Q: The target is the Rapsyn myristoylation/linker region N-terminal domain-containing protein from Salmonidae: MGQDQTKQQVEKGLKLYQANQTDKALHVWTKVLEKTSDPGGKFRVLGCLITAHSEMGKYKEMLKVKQRERESPCQIH

The starting nanobody, numbered sequentially along its chain, is: EVQLVESGGGLVQAGGFLRLSCELRGSTSSNNGWAWFRQAPGKEREFVAGMAAFILYNEFVKGRFTISRDNAKSTVYLQMSSLKPEDTAIYFCARGHVLIDFGYESARDYWGRGTQVTVSS

Co-folded model of the target and the binder:
């Protein structure tokens, strides 16, 4: 997935997110992350995914992360 | 008025190192990310490194460049080592919200004027 298509799909996800269609936005952004060859687009979509998950349920996600840390902690570099 | 001011560019031999700085002057209360881009003559602007809640590097520079920041000085840095002639470009810093178009020309991003880096063989 090239730079132009990456930009288009990231923006599609943003419009969905702003319209409260969060599950659809996450799906679009996850596909971008999997397919993009554009590192700038990768930076943007990771930022979108992290921010969206944080907003959806910080308490619920915090509890899930604590459970995962006891079993198999996840780290981002 | 918001202004980004890059500095630290120059001429260096291959294998050398430089440290770029970018100072934010003004207020951008909604912004939470920094990025470095570069543009060589006749080429499109390309992402080099970004910093938000996470750090990401272009694979071409990974292991040679390090992005860092000093929040007290409202400044982002790019430490460049093992420089190659291919790294020759104008380097731009950008400040923006991570949910907006870094690397795409967006009115919501702030961009510096750039600093020239020239690596001779």
């Amino acid at each position: 997935m090239g730079q132009d298509q990456t930009k288009q799909q990231v923006e599609k996800g943003l419009k969905l997110y702003q319209a409260n269609q969060t599950d659809k936005a996450l799906h679009v952004w996850t596909k971008v992350l999997e397919k993009t060859s554009d590192p700038g687009g990768k930076f943007r979509v990771l930022g979108c995914l992290i921010t969206a998950h944080s907003e959806m349920g910080k308490y619920k996600e915090m509890l899930k992360v604590k459970q995962r840390e006891r079993e198999s902690p996840c780290q981002i570099h | 008025e918001v202004q980004l001011v890059e500095s630290g560019g120059g001429l260096v031999q291959a294998g050398g190192f430089l440290r770029l700085s970018c100072e934010l002057r003004g207020s951008t209360s909604s912004n939470n990310g920094w990025a470095w881009f570069r543009q060589a003559p006749g080429k499109e602007r390309e992402f080099v490194a970004g910093m938000a809640a996470f750090i990401l590097y272009n694979e071409f520079v990974k292991g040679r460049f390090t992005i860092s920041r000093d929040n007290a000085k409202s400044t982002v840095y790019l430490q460049m080592s093992s420089l190659k002639p291919e790294d020759t470009a104008i380097y731009f810093c950008a400040r923006g919200h991570v949910l907006i178009d870094f690397g795409y020309e967006s009115a919501r991003d702030y961009w510096g004027r750039g600093t020239q880096v020239t690596v001779s063989s």

A: All structures and effects here come from calculation, not from experiment.

Q: What do G33A in CDR1 and G96I and F102L in CDR3 do?

A: Together they are predicted to stabilize the complex, and this mutant becomes the template. Neither glycine has a steady contact, but in a shifted pose Ala33 meets target Phe43 and Ile96 meets target Arg44. That arginine also gains a salt bridge with binder Asp109 and a backbone hydrogen bond from binder His97. These gains seem to outweigh position 102 leaving target Phe43 and binder Leu99 leaving target Cys48.

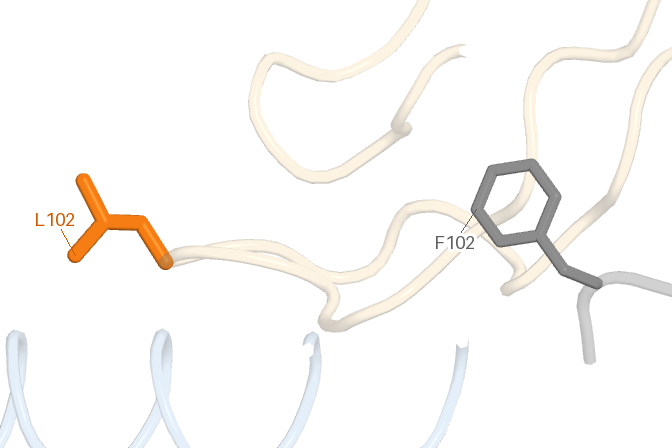
F102L with the old binder laid onto the new pose, old side chain gray and new orange; target residues, blue in other close-ups, are too distant to appear. Only one of the repeated predictions is pictured each time, with dashes for its possible hydrogen bonds; the text follows the consensus of the predictions, so the two can differ.

Q: What about A52F and F54R in CDR2, with H97F in CDR3?

A: The calculation strongly disfavors them, and no reliable pose emerges. In the template, Ala52 rests on target Phe43, while Phe54 covers Phe43, Leu46, Gly47 and Ile50. A charged arginine probably suits that nonpolar helical surface poorly.

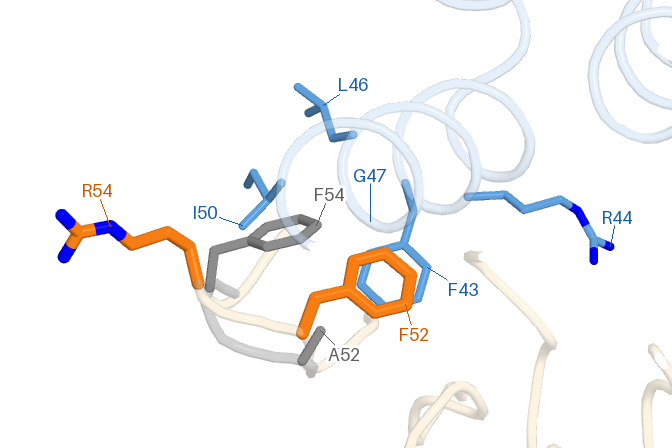
F54R and A52F on the template's pose, near target Phe43, Leu46 and Ile50.

Q: And N31Y in CDR1, G50L and L56W in CDR2, and D109N in CDR3?

A: This is expected to be a much weaker binder, with an uncertain placement. Asn109 lacks the charge that pairs with target Arg44. Leucine and tryptophan may also crowd target Phe43, which the template's Gly50 grazes and Leu56 lies against.

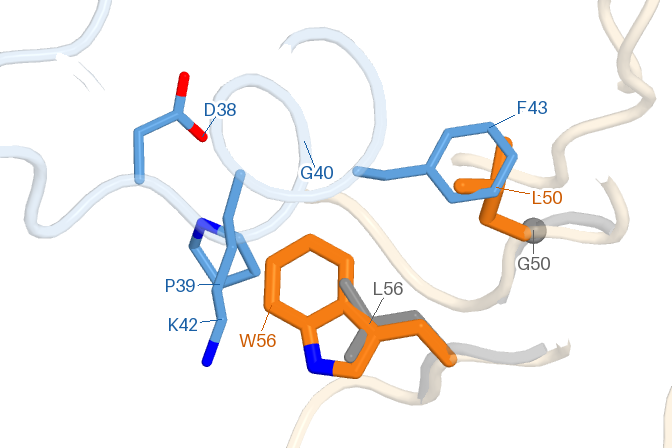
L56W and G50L on the template's pose, beside target Lys42 and Phe43.

Q: How do L99F, I100K and A107H, all in CDR3, compare?

A: They are about level by the score, so the template stays. Phe99 keeps leucine's contacts with target Tyr17, Thr51 and Ala52 and adds Cys48. Lys100 gives up isoleucine's packing on target Gln18 and only brushes Thr51 and Glu55, while His107 just reaches Gln18. Gains and losses may cancel.

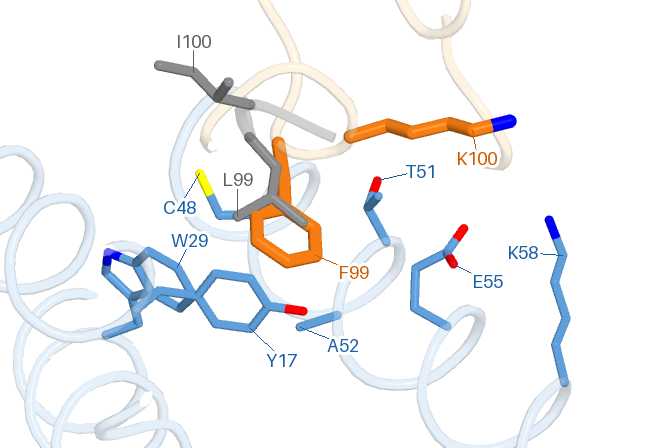
L99F and I100K with target Tyr17, Cys48, Thr51 and Glu55.

Q: What happens with L56E, L99N and D109Y?

A: They are predicted to destabilize the complex greatly, leaving no dependable model. Polar groups replace the leucines lying against target Lys42 and Phe43 and against Tyr17, Thr51 and Ala52. Tyrosine also cannot form the salt bridge with target Arg44. Any of these losses could matter.

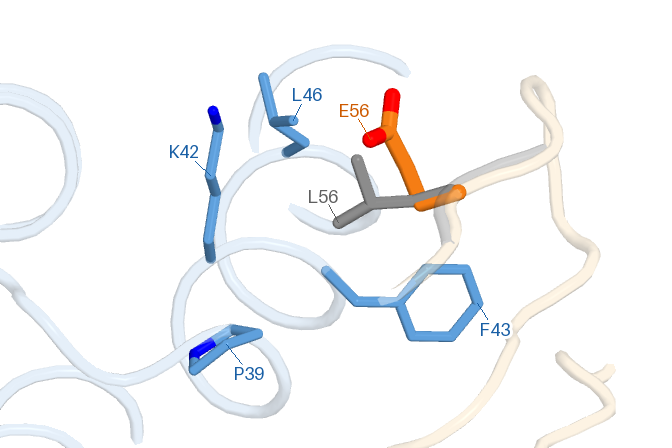
L56E on the template's pose, near target Lys42 and Phe43.

Q: And A35G in CDR1, with G50N and L56I?

A: The mutant is far inferior by the score, and its pose is unresolved. The template's Ala35 and Gly50 lightly touch target Phe43, and Leu56 packs against it. Even modest changes of shape may upset the fit around that ring.

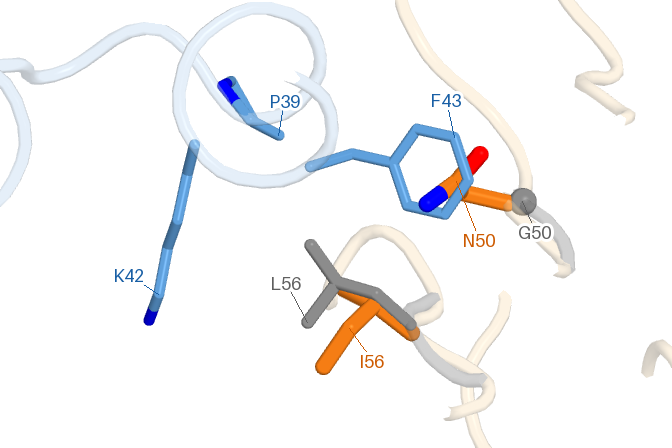
L56I and G50N on the template's pose, by target Pro39, Lys42 and Phe43.

Q: What of W34F in CDR1, F54S, and V98D and I100T in CDR3?

A: Much weaker binding is expected, with no trustworthy pose. Serine cannot span the patch that Phe54 covers. Aspartate puts a charge where Val98 meets target Gly47 and Cys48, a likely cost if it cannot reach water.

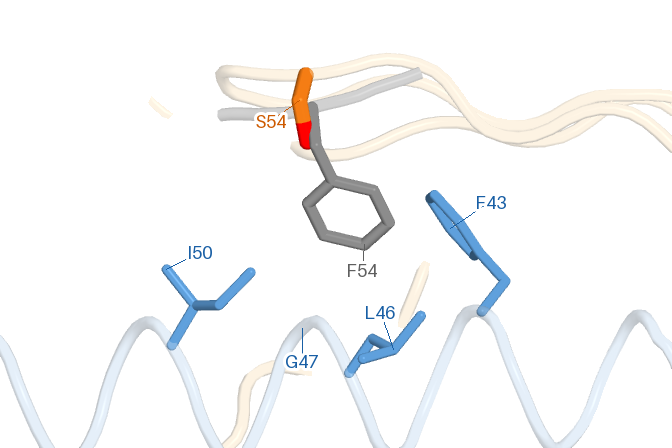
F54S on the template's pose, facing target Phe43, Leu46, Gly47 and Ile50.

Q: How does G50T fare with F54Y, L56I and L99V?

A: The set is heavily disfavored by the calculation, which cannot place the binder reliably. Three mutations alter residues touching target Phe43, and valine shortens the side chain facing target Tyr17. Conservative substitutions may add up, though no culprit is isolated.

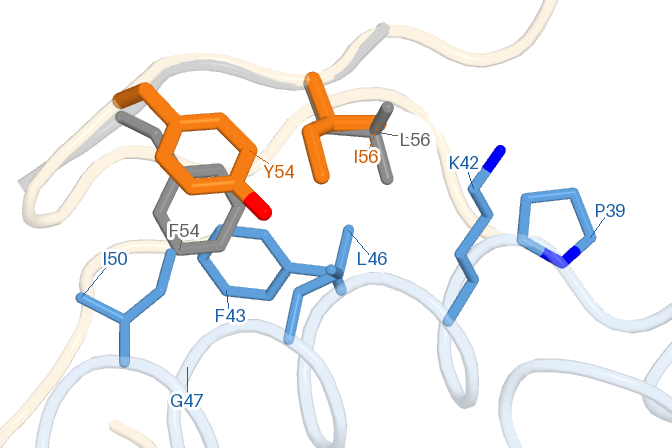
F54Y and L56I on the template's pose, near target Lys42, Phe43 and Leu46.

Q: And G50Q, F54Y, V98G and L99V?

A: A large destabilization is predicted, without a convincing pose. Gly98 has no side chain to lay over target Gly47 and Cys48. Meanwhile, Gln50 and the Tyr54 hydroxyl would bring polar groups toward a nonpolar surface.

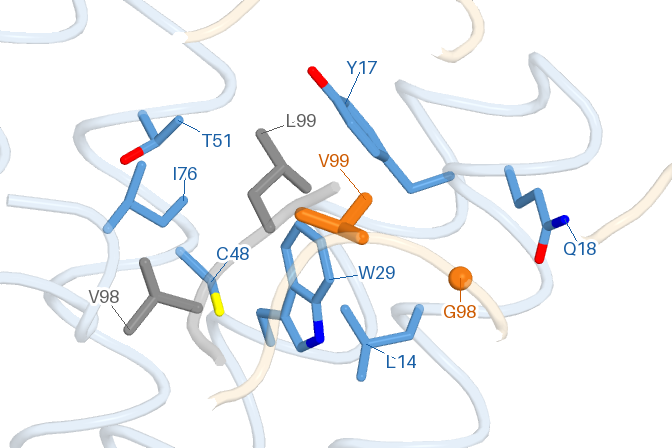
L99V and V98G with target Tyr17, Cys48 and Thr51.

Q: What comes of N31Q, N58D in CDR2, L99F and D109R?

A: This mutant is inferior by the score, and its placement is doubtful. The template's Asn31 and Asn58 only skim target Thr51 and Pro39, respectively, and Phe99 is tolerated in an earlier mutant. Suspicion falls on Arg109, which would repel target Arg44 where aspartate attracts it.

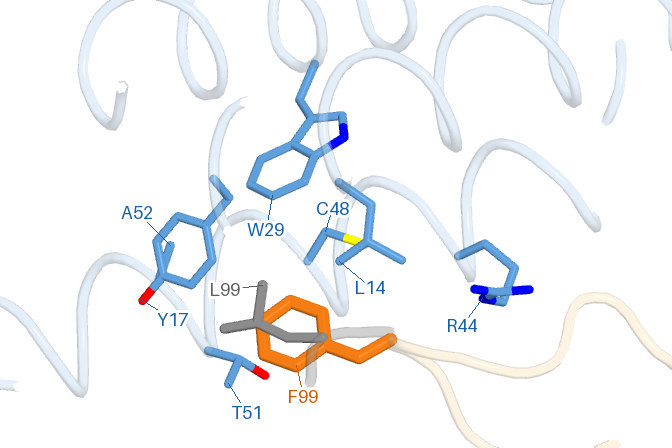
L99F with target Tyr17, Trp29, Thr51 and Ala52.

Q: What if N58D and L99F accompany F54I and A107R?

A: The prediction is a far weaker binder, lacking a reliable pose. Isoleucine is hydrophobic but may not replace Phe54's flat ring across target Phe43 and Leu46. The new charges at 58 and 107, positions with little contact in the template, could also contribute.

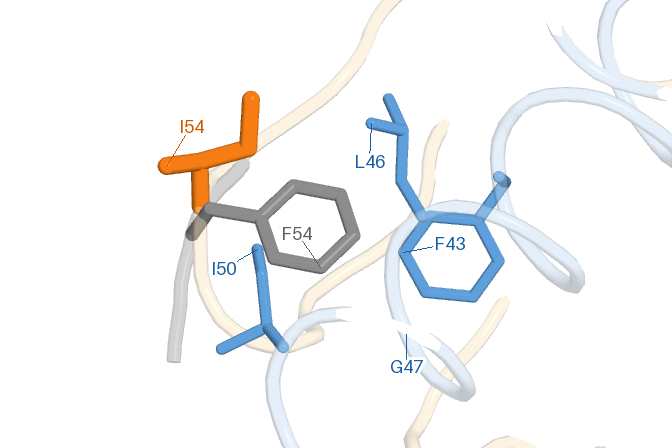
F54I on the template's pose, near target Phe43, Leu46 and Ile50.

Q: How about A52N, F54D and L56F, all in CDR2?

A: The calculation disfavors them. Asp54 holds none of phenylalanine's contacts, and Asn52 leaves target Phe43, merely grazing Gly47. Phe56 keeps target Phe43 and swaps Lys42 for Leu46, while binder Ala35 and Ile96 settle against Phe43. That apparently falls short of replacing Phe54.

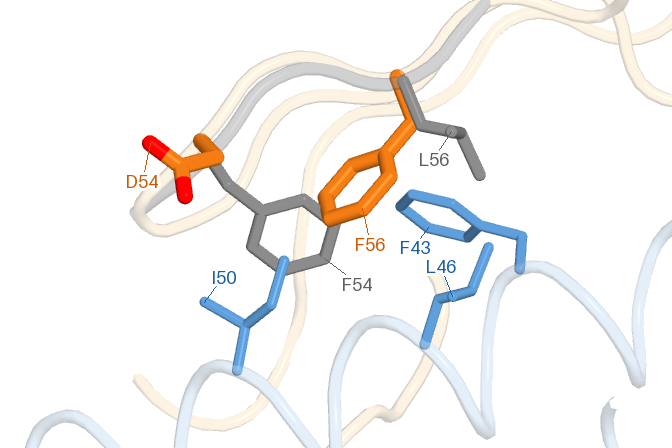
L56F and F54D with the old binder laid onto the new pose, beside target Phe43, Leu46 and Ile50.

Q: And A35G, L56P and L99V?

A: These are predicted to destabilize the complex severely, and the pose is uncertain. Gly35 and Pro56 offer less side chain to target Phe43, and proline may distort CDR2. Val99 may also lose some of leucine's contacts.

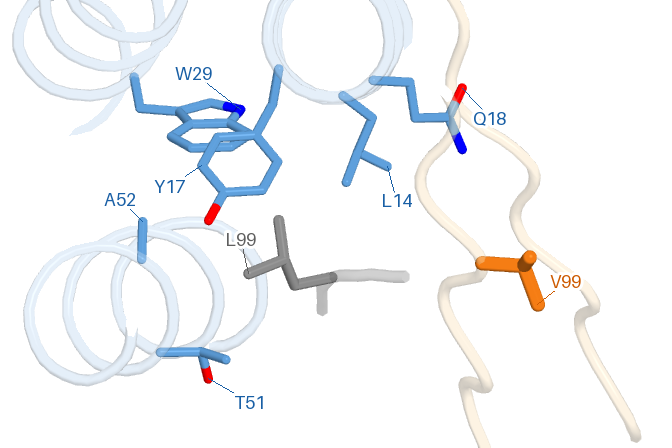
L99V on the template's pose, near target Tyr17, Thr51 and Ala52.

Q: What do N31D, H97M, L99A and D109F give?

A: By the score they are much inferior, with no dependable placement. Phe109 forfeits the salt bridge with target Arg44, and Ala99 offers only a methyl group to target Tyr17 and Thr51. Methionine could in principle keep His97's hydrogen bond, which uses the backbone.

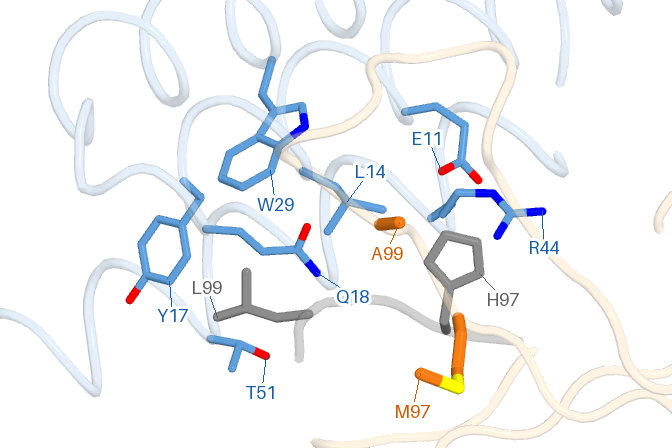
L99A and H97M on the template's pose, near target Leu14, Tyr17 and Arg44.

Q: What about W34M, with Y104F and A107L in CDR3?

A: This is expected to be a stronger binder and becomes the template. Leu107 lightly touches target Leu14, Lys15 and Gln18, where alanine has no steady contact, and binder Ile96 gains target Phe43. Position 34 still skims Phe43, and 104 still lacks a steady partner. Extra nonpolar contact may help, but these small changes explain the gain only partly.

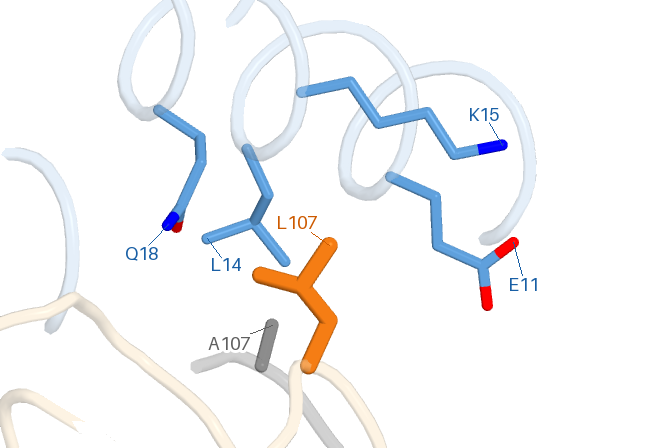
A107L with target Glu11, Leu14, Lys15 and Gln18.

Q: And A52L and A53S in CDR2, with H97V and L99P?

A: The calculation favors them, so all are carried forward. Pro99 keeps the template's contacts with target Leu14, Tyr17 and Trp29, trading Thr51 and Ala52 for Cys48. Its ring may suit those aromatics while stiffening the loop. Binder Val98 gains target Thr51, and Asn58 gains Pro39. Leu52, Ser53 and Val97 make only light contacts, and position 97 loses its hydrogen bond to target Arg44, so that bond appears dispensable.

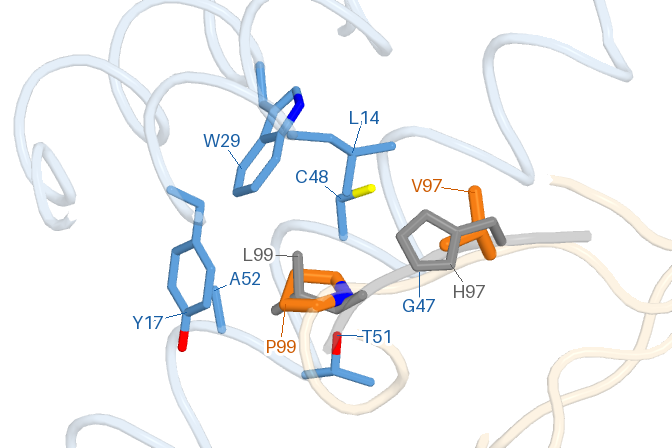
L99P and H97V with target Leu14, Tyr17, Trp29 and Cys48.

Q: What follows from G50Y, N58I, I100L and L102K?

A: They are predicted to destabilize the complex greatly, and the binder sits differently. Tyr50 meets target Leu33 and Leu46 instead of Phe43, Ile58 loses Pro39, and Lys102 loosens leucine's contact with Gln18. Leu100 moves from target Glu55 into the site Pro99 occupies in the template, adding a backbone hydrogen bond to Gln18. The bulky tyrosine may force this rearrangement.

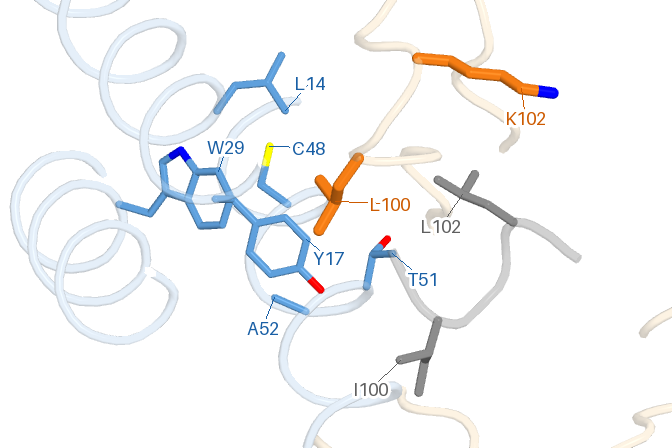
I100L and L102K with the old binder laid onto the new pose, near target Leu14, Tyr17 and Trp29.

Q: Which design is best overall?

A: The template carrying G33A, W34M, A52L, A53S, G96I, H97V, L99P, F102L, Y104F and A107L is far superior to the start by the score, with a confidently modelled interface: EVQLVESGGGLVQAGGFLRLSCELRGSTSSNNAMAWFRQAPGKEREFVAGMLSFILYNEFVKGRFTISRDNAKSTVYLQMSSLKPEDTAIYFCARIVVPIDLGFESLRDYWGRGTQVTVSS

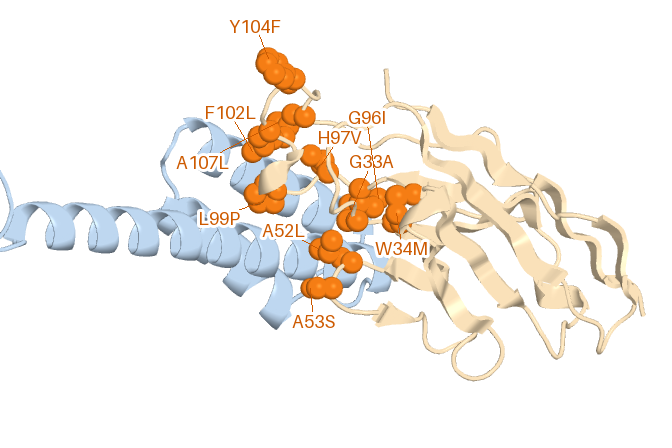
The final complex, target pale blue and binder pale orange, with side chains differing from the start as orange spheres.

Q: What does this target want from a binder?

A: The predictions favor a nonpolar enclosure for target Phe43, built from small Ala33 and Ala35 and larger Phe54, Leu56, Ile96 and framework Phe47. Phe54 also spans target Leu46, Gly47 and Ile50. In CDR3 they favor Val98 over target Gly47 and Thr51, a hydrophobic residue such as Pro99 against Leu14, Tyr17 and Trp29, Leu107 on Leu14, and acidic Asp109 opposite Arg44.

They argue against enlarging Gly50, replacing Phe54 or Leu56, removing the charge at 109, or making 98 or 99 polar. Every mutant has several mutations, so these preferences are inferred from combinations.